The target is a CcdB family protein from Sphingomonas sp.

Target sequence: MAQFDAVKLRSGEFVVVLQSDLVDYLPTRLVAPLVPIDEAPSKVDRLNPIVTIDGRQYLIAVHLAATVPARQIGPTEMMLRDYDFMIKAALDILISGF

Starting antibody Fv, numbered sequentially along each chain: VH: EVQLVESGGGLVQPKGSLKLSCAASGFLFSAYPMNWVRQAPGKGLEWVARINIEAWGYATYYADSVKDRFTISRDDSQSMLYLQMNNLKTEDTAMYYCVRRNKVFTADGESYTFDYWGQGTLVTVSA VL: DIQMTQSTSSLSASLGDRVTISCRASQDISNDLNWYQQKPDGTVKVLIYYASNLHSGVPSRFSGSGSGTDYSLTISNLEQEDIATYFCQQVFEVPNTFGGGTKLEIK

Folding the sequences together gives this model.
Amino acid sequence: MAQFDAVKLRSGEFVVVLQSDLVDYLPTRLVAPLVPIDEAPSKVDRLNPIVTIDGRQYLIAVHLAATVPARQIGPTEMMLRDYDFMIKAALDILISGF
Amino acid sequence: EVQLVESGGGLVQPKGSLKLSCAASGFLFSAYPMNWVRQAPGKGLEWVARINIEAWGYATYYADSVKDRFTISRDDSQSMLYLQMNNLKTEDTAMYYCVRRNKVFTADGESYTFDYWGQGTLVTVSA
Amino acid sequence: DIQMTQSTSSLSASLGDRVTISCRASQDISNDLNWYQQKPDGTVKVLIYYASNLHSGVPSRFSGSGSGTDYSLTISNLEQEDIATYFCQQVFEVPNTFGGGTKLEIK
Repeated sequence: MAQFDAVKLRSGEFVVVLQSDLVDYLPTRLVAPLVPIDEAPSKVDRLNPIVTIDGRQYLIAVHLAATVPARQIGPTEMMLRDYDFMIKAALDILISGF
Repeated sequence: EVQLVESGGGLVQPKGSLKLSCAASGFLFSAYPMNWVRQAPGKGLEWVARINIEAWGYATYYADSVKDRFTISRDDSQSMLYLQMNNLKTEDTAMYYCVRRNKVFTADGESYTFDYWGQGTLVTVSA
Repeated sequence: DIQMTQSTSSLSASLGDRVTISCRASQDISNDLNWYQQKPDGTVKVLIYYASNLHSGVPSRFSGSGSGTDYSLTISNLEQEDIATYFCQQVFEVPNTFGGGTKLEIK
């Protein structure tokens, strides 16, 4: 379970881990929901990147980021590291406005 | 005062259908995941289904015993939880409880509890 | 799925006694264990969350302990109102399974 991994929580929710590996000693993890969508939008919203996992499309709901107990992090479904600039840019919009 | 009131139970024949309702009041319903839990006569408690809140895409989860036969849903504007039960079996005979899932804080972070339960509605599936 | 076992299905005790109800999980559940009381009229209330935390409004004669796979609910100074069935539940993973229950009677 590394930063930008897509994981299923033991409680059932599908999320991407936003937490840096340098602070993985904490009992909590910052995550964002992975929300399935039926079709790709014609315009990409920079706050909510779209990713493909096992042939399905998901919106990363960065504005709904929340903490969960680290013990709830399940096995990695996919590593989303190739999307790291896109995800960080979305966080920058939320935190800094641009 | 949190209140959960179930309705819609009754007598139904096998392979029949029934829809349960739960009216919620006294709290912001849209902020809480909701569950159905059942208890067969003289037996223990069995978790049946959960529906998450809008922020998690209203994701649903089912016990294997009811998967593909039962559908949980919610209407946040009316503060209502539902359970559509299809292809009913005698094994589905039980008291059905509407239950709120709450996040609680602990010294180690957080955990969850089923903190408020309705009085239940009885479903009897009999030939 | 995680199996929750309450080895004692019923027990009888006197007013003022101290009783302990056991619950065992089929795997480590990291203290994600709750206790519930079901009164004879069917009313269910949460007593303990996260193995040992008292829910608001629950009398201090109730306490929870344990870790890993083994957990206990202790009731000290039994009162008549404690006649009920007590259930443990794991909330570590879906499905959030319950133990079979322990019925407490006052003799």

All structures and effects on binding described here are computed, not measured.

Round 1 combines heavy N52K with light D32Y, and predicted affinity falls sharply. In the starting design, heavy Asn52 hydrogen-bonds to target Glu13, and light Asp32 forms a salt bridge with target Arg71. The variant cannot be placed reliably, so its contacts are unknown. Larger side chains may disrupt both polar pairings, but the two effects cannot be separated.

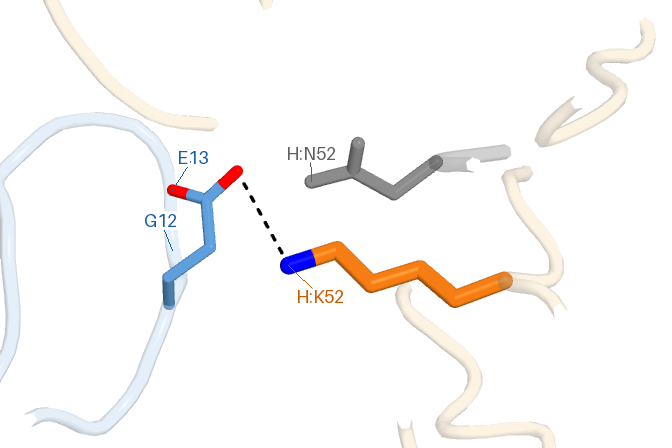
Heavy N52K beside target Gly12 and Glu13, with the old side chain gray, the new one orange and target residues blue. Throughout, dashed lines are the polar contacts of just the one model drawn; some don't hold up in repeat predictions, and the text doesn't count them.

Round 2 makes heavy E110M, in CDR-H3, which is predicted to be tolerated, with no real gain. Heavy Glu110 rests against target Pro69 and hydrogen-bonds through its backbone to target Arg71. Methionine keeps both contacts and also reaches target Thr67 and Val68. The wider nonpolar contact apparently adds little, and the glutamate stays.

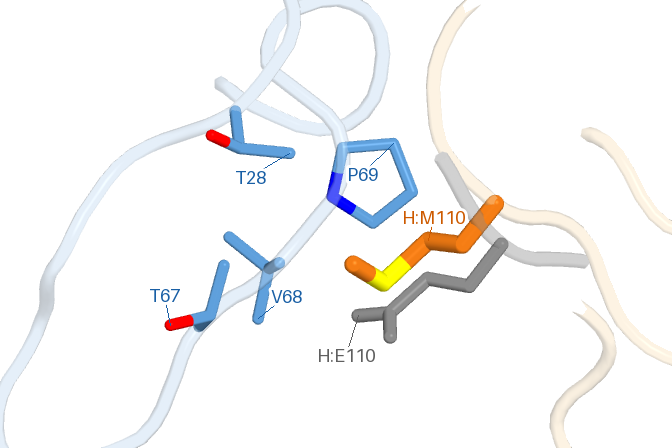
Heavy E110M with target Thr28, Thr67, Val68 and Pro69.

In round 3, heavy S111Y is predicted to improve binding. The serine only grazes target Arg71, whereas the tyrosine packs against it, and neighbouring heavy Tyr112 gains contact with target Gln72. An aromatic ring offers a broad surface to arginine's long side chain, which may explain the benefit. This becomes the best design so far.

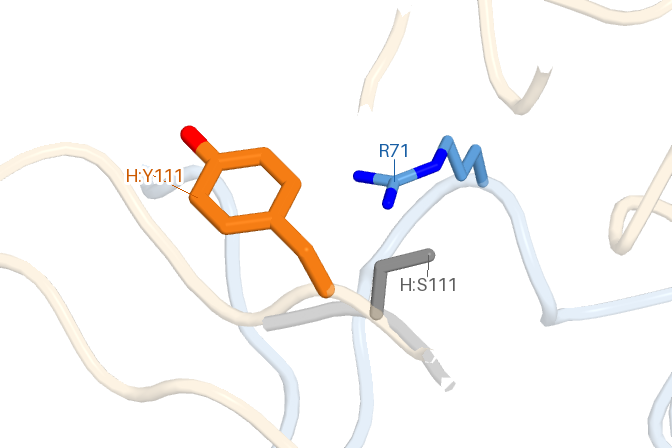
Heavy S111Y beside target Arg71.

Round 4 pairs heavy E54A with light V94I, for a predicted gain. Heavy position 54, in CDR-H2, has no lasting target contact before or after. Light Ile94, in CDR-L3, keeps the valine's main-chain hydrogen bond with target Arg10 and its packing on target Ser11. Elsewhere, heavy Arg50 loses its hydrogen bond to the target Ser11 backbone, and heavy Glu110 loses contact with target Val68. The contacts do not explain the gain. Both changes are carried forward.

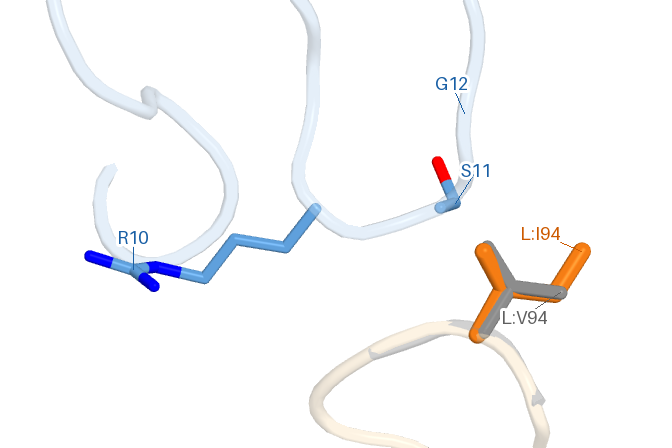
Light V94I with target Arg10, Ser11 and Gly12.

Round 5 brings heavy W56Y and light S30Y, which together are predicted to stabilize the complex. Heavy Tyr56 still lies against target Glu13 and Pro33, though it lacks the tryptophan's contact with target Val15. Light Tyr30, in CDR-L1, meets target Arg71 as the serine did.

In CDR-H3, heavy Asp108 now packs against target Pro69 and forms a salt bridge with target Arg71, while heavy Glu110 gains a backbone-to-backbone hydrogen bond with target Thr67. Heavy Ala55, Lys103 and Glu110 lose contacts with target Leu64, Thr67 and Thr28, respectively. The new charge pair may outweigh these losses, though neither change can be credited alone. Both are kept.

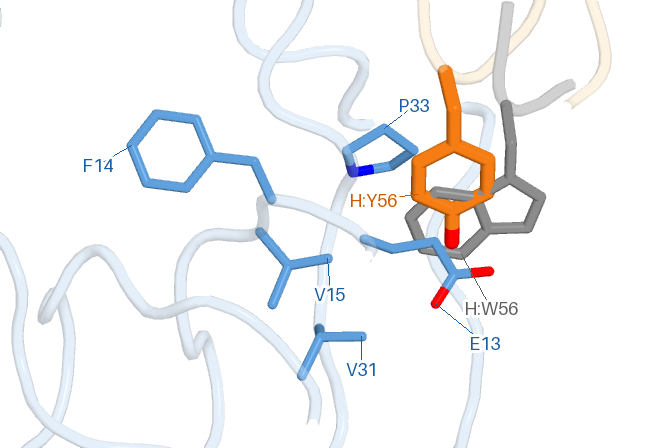
Heavy W56Y with target Glu13, Phe14, Val15, Val31 and Pro33.

Round 6 tries heavy Y56F with light D32Y, and the result is a large predicted loss. Heavy Phe56 preserves the packing on target Glu13 and Pro33. Light Tyr32 touches target Pro69 and Gln72 but gives up the salt bridge to target Arg71, and the bridge from heavy Asp108 goes too. Depriving that arginine of its acidic partners is the likelier cause, although the missing hydroxyl at heavy position 56 is not tested alone.

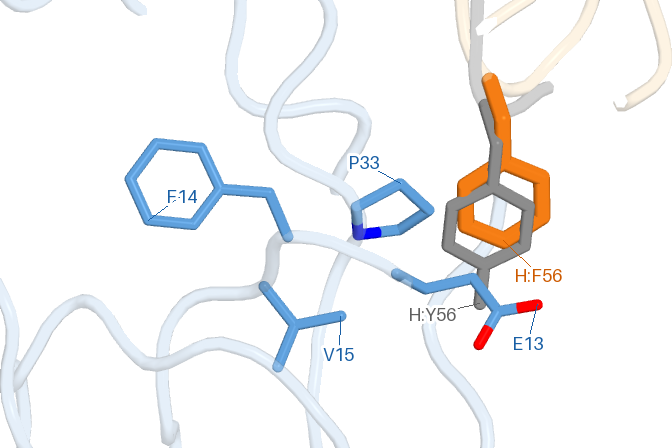
Heavy Y56F with target Glu13, Phe14, Val15 and Pro33.

With heavy A55K in round 7, predicted affinity rises. The alanine, in CDR-H2, only skims target Pro33, Val35 and Leu64. Lysine lies against target Pro33 and Leu64 and hydrogen-bonds to the latter's backbone. It seems to suit this site because its hydrocarbon stem covers nonpolar surface while its amine can reach a carbonyl. The change joins the best design so far.

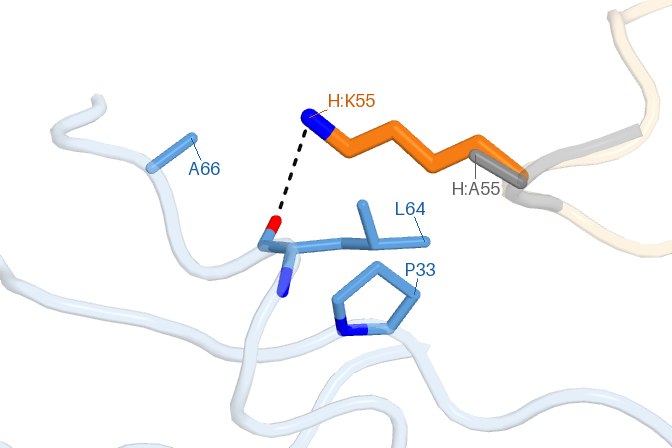
Heavy A55K with target Pro33, Leu64 and Ala66.

Round 8 introduces heavy E110F, which is predicted to be highly damaging. The ring spreads over target Thr28, Thr67, Val68 and Pro69, but the main-chain hydrogen bond with target Thr67 disappears. Heavy Asp108 loses its hold on target Pro69 and Arg71, and heavy Lys55 loses its bond to target Leu64. Fitting the ring in probably shifts the binder enough to break these polar links.

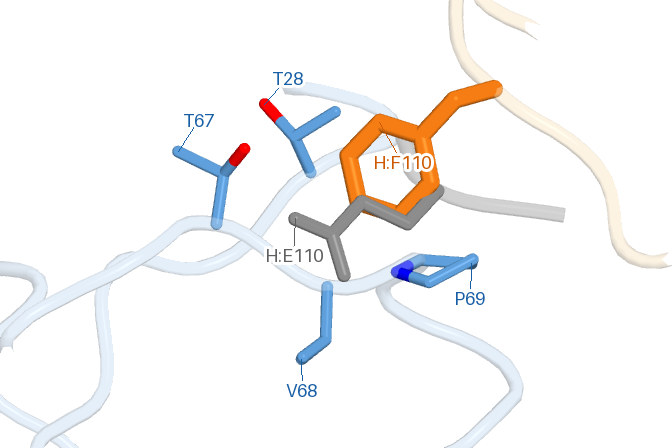
Heavy E110F with target Thr28, Thr67, Val68 and Pro69, the old binder laid onto the new pose.

In round 9, heavy F105L/E110F is predicted to impair binding severely. Heavy position 105 makes no persistent target contact with either side chain. Heavy Phe110 touches target Thr67 and Pro69, and its backbone bonds to target Arg71 instead of Thr67. Heavy Tyr111 also packs against that arginine, but the heavy Lys55 hydrogen bond and Asp108 contacts are again lost, suggesting the same problem as with Phe110 alone.

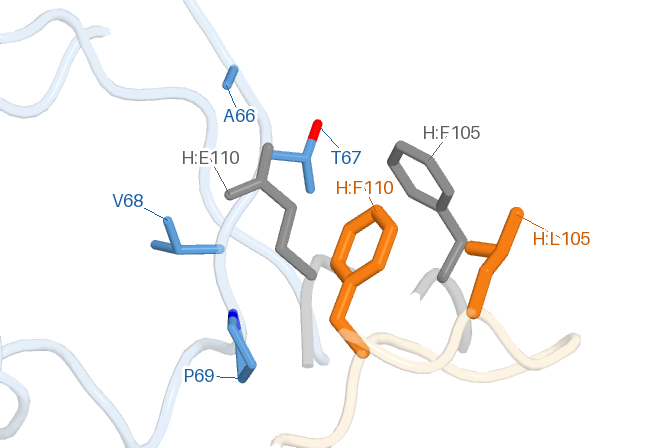
Heavy F105L/E110F with target Ala66, Thr67, Val68 and Pro69.

Round 10 makes heavy D108S/G109E, and predicted affinity falls. Heavy Ser108 merely brushes target Pro27, without the aspartate's contacts to target Pro69 and Arg71. Heavy Glu109, replacing a glycine that hardly met the target, takes over the salt bridge. Heavy Lys103 and Glu110 make new hydrogen bonds to target Thr67, but the backbone pairing there is lost, and light Tyr30 leaves target Arg71. The placement of the acid may matter, as may the glycine's flexibility.

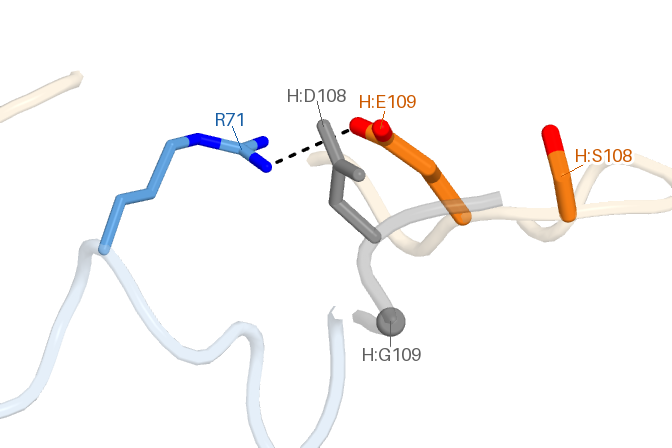
Heavy D108S/G109E beside target Arg71, the old binder laid onto the new pose.

Round 11, heavy E110F/Y111S, is predicted to destabilize the complex. Heavy Phe110 covers the same patch as in round 8 and bonds through its backbone to target Arg71, while the same heavy Lys55 and Asp108 interactions vanish. Heavy Tyr111 has no steady contact by this stage, and serine only grazes target Arg71. The loss is smaller than with Phe110 alone, for reasons the contacts leave unclear.

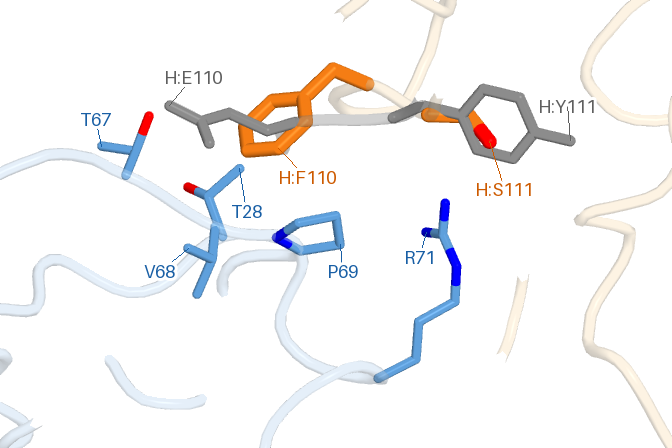
Heavy E110F/Y111S with target Thr28, Thr67, Val68, Pro69 and Arg71, the old binder laid onto the new pose.

Light E93Y, in round 12, gives a steep predicted loss. Light Glu93, in CDR-L3, lies against target Arg10, with which it forms a salt bridge in the starting design. The variant yields no trustworthy model of the complex, so its contacts cannot be compared. A negative charge beside that arginine plausibly matters, or the ring may be too bulky.

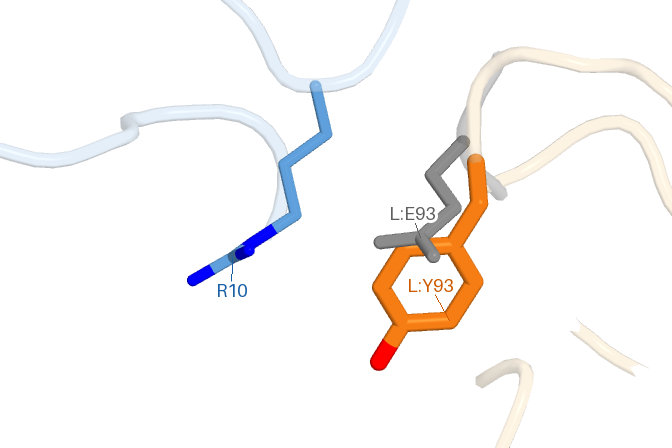
Light E93Y beside target Arg10, the variant laid onto the earlier design's pose.

Round 13 tests heavy L28I/E110F, and predicted affinity falls far below that of the best design so far. Heavy position 28, in CDR-H1, engages the target with neither residue. Heavy Phe110 sits on target Thr67, Val68 and Pro69, again apparently at the expense of its own backbone bond, the heavy Lys55 hydrogen bond and the heavy Asp108 contacts.

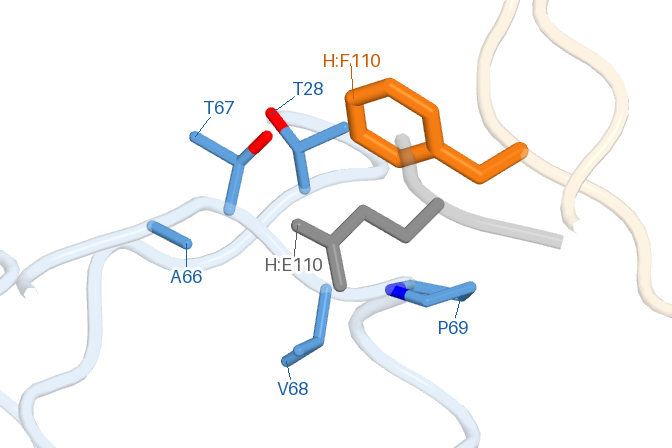
Heavy E110F with target Thr28, Ala66, Thr67, Val68 and Pro69.

In round 14, heavy T106L/E110F is predicted to be strongly damaging. Neither threonine nor leucine at heavy position 106 holds a target contact, and heavy Phe110 packs as in round 13, with the same losses. Heavy Tyr111 regains contact with target Arg71, but that seems a poor substitute for the salt bridge from heavy Asp108.

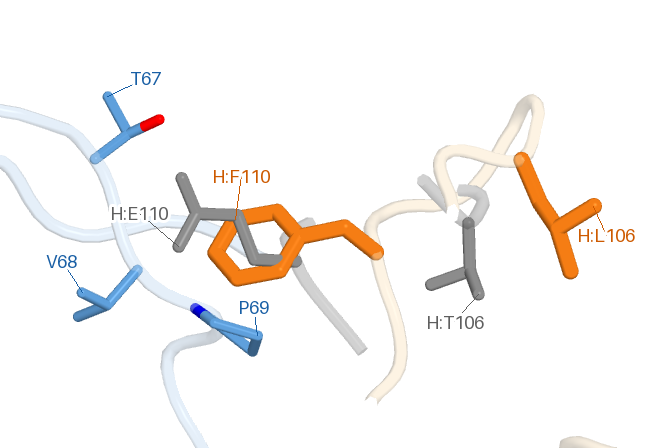
Heavy T106L/E110F with target Thr67, Val68 and Pro69, the old binder laid onto the new pose.

Round 15 takes heavy T106L alone, which is predicted to impair binding. The position still makes no steady contact, yet heavy Asp108 leaves target Pro69 and Arg71, and heavy Lys55 loses its hydrogen bond. New bonds from heavy Lys103 and Glu110 to target Thr67, and packing of that glutamate on target Thr28, do not appear to compensate. The threonine may help shape CDR-H3.

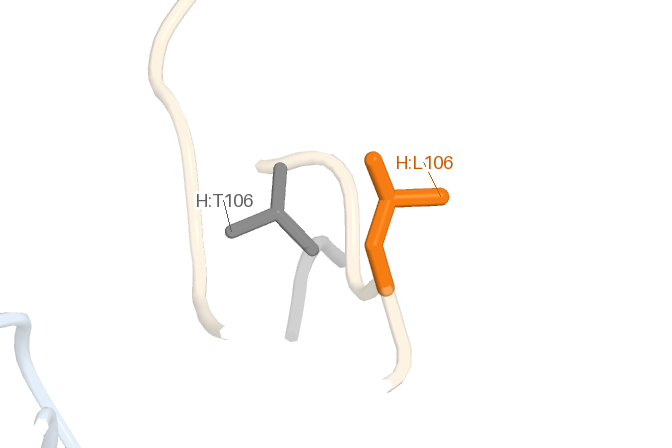
Heavy T106L, with no target residue near enough to be drawn.

Round 16 makes light Y30D, a predicted loss. The aspartate still touches target Arg71 but forms no salt bridge with it. The heavy-chain contacts rearrange as in round 15, including loss of the Asp108 bridge. With acids already around this arginine, a ring may serve better than further negative charge.

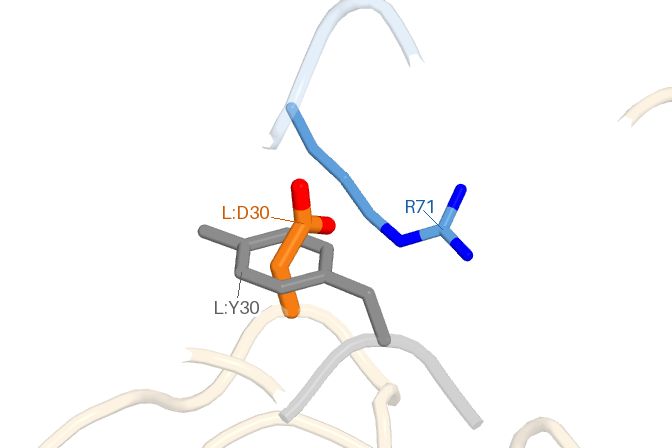
Light Y30D beside target Arg71.

The best design overall comes from round 7, carrying heavy E54A/A55K/W56Y/S111Y and light S30Y/V94I. It is predicted to bind far better than the start, and its interface is modelled with confidence.

Final design: VH: EVQLVESGGGLVQPKGSLKLSCAASGFLFSAYPMNWVRQAPGKGLEWVARINIAKYGYATYYADSVKDRFTISRDDSQSMLYLQMNNLKTEDTAMYYCVRRNKVFTADGEYYTFDYWGQGTLVTVSA VL: DIQMTQSTSSLSASLGDRVTISCRASQDIYNDLNWYQQKPDGTVKVLIYYASNLHSGVPSRFSGSGSGTDYSLTISNLEQEDIATYFCQQVFEIPNTFGGGTKLEIK

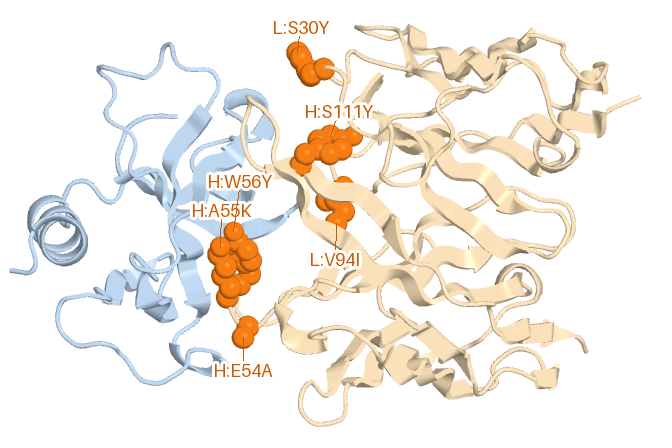
The whole final complex, with the target pale blue, the binder pale orange and side chains that differ from the start as orange spheres.

The predictions favor a binder that surrounds target Arg71 with both acids and rings: aspartates at light 32 and heavy 108 for salt bridges, and light Tyr30, Tyr50 and Phe92 for packing. Tyrosine at heavy 111 is advantageous in the models when introduced, although its contact does not persist. At target Arg10 and Ser11, they favor glutamate at light 93 and a branched aliphatic residue at light 94 with its backbone bond intact. Target Glu13 is served by a hydrogen bond from heavy Asn52 and a salt bridge from heavy Arg101. Nearby, target Pro33 suits an aromatic residue at heavy 56 and a long lysine at heavy 55 that also reaches the backbone of target Leu64.

The predictions argue against tyrosine in place of the acid at light 93, and probably at light 32, and against an extra acid at light 30. They also disfavor disturbing CDR-H3 with leucine at heavy 106, an acid shifted from heavy 108 to 109, or phenylalanine at heavy 110. Added nonpolar contact along target Thr67 to Pro69 brings no predicted gain, and the better models keep the polar links around that stretch.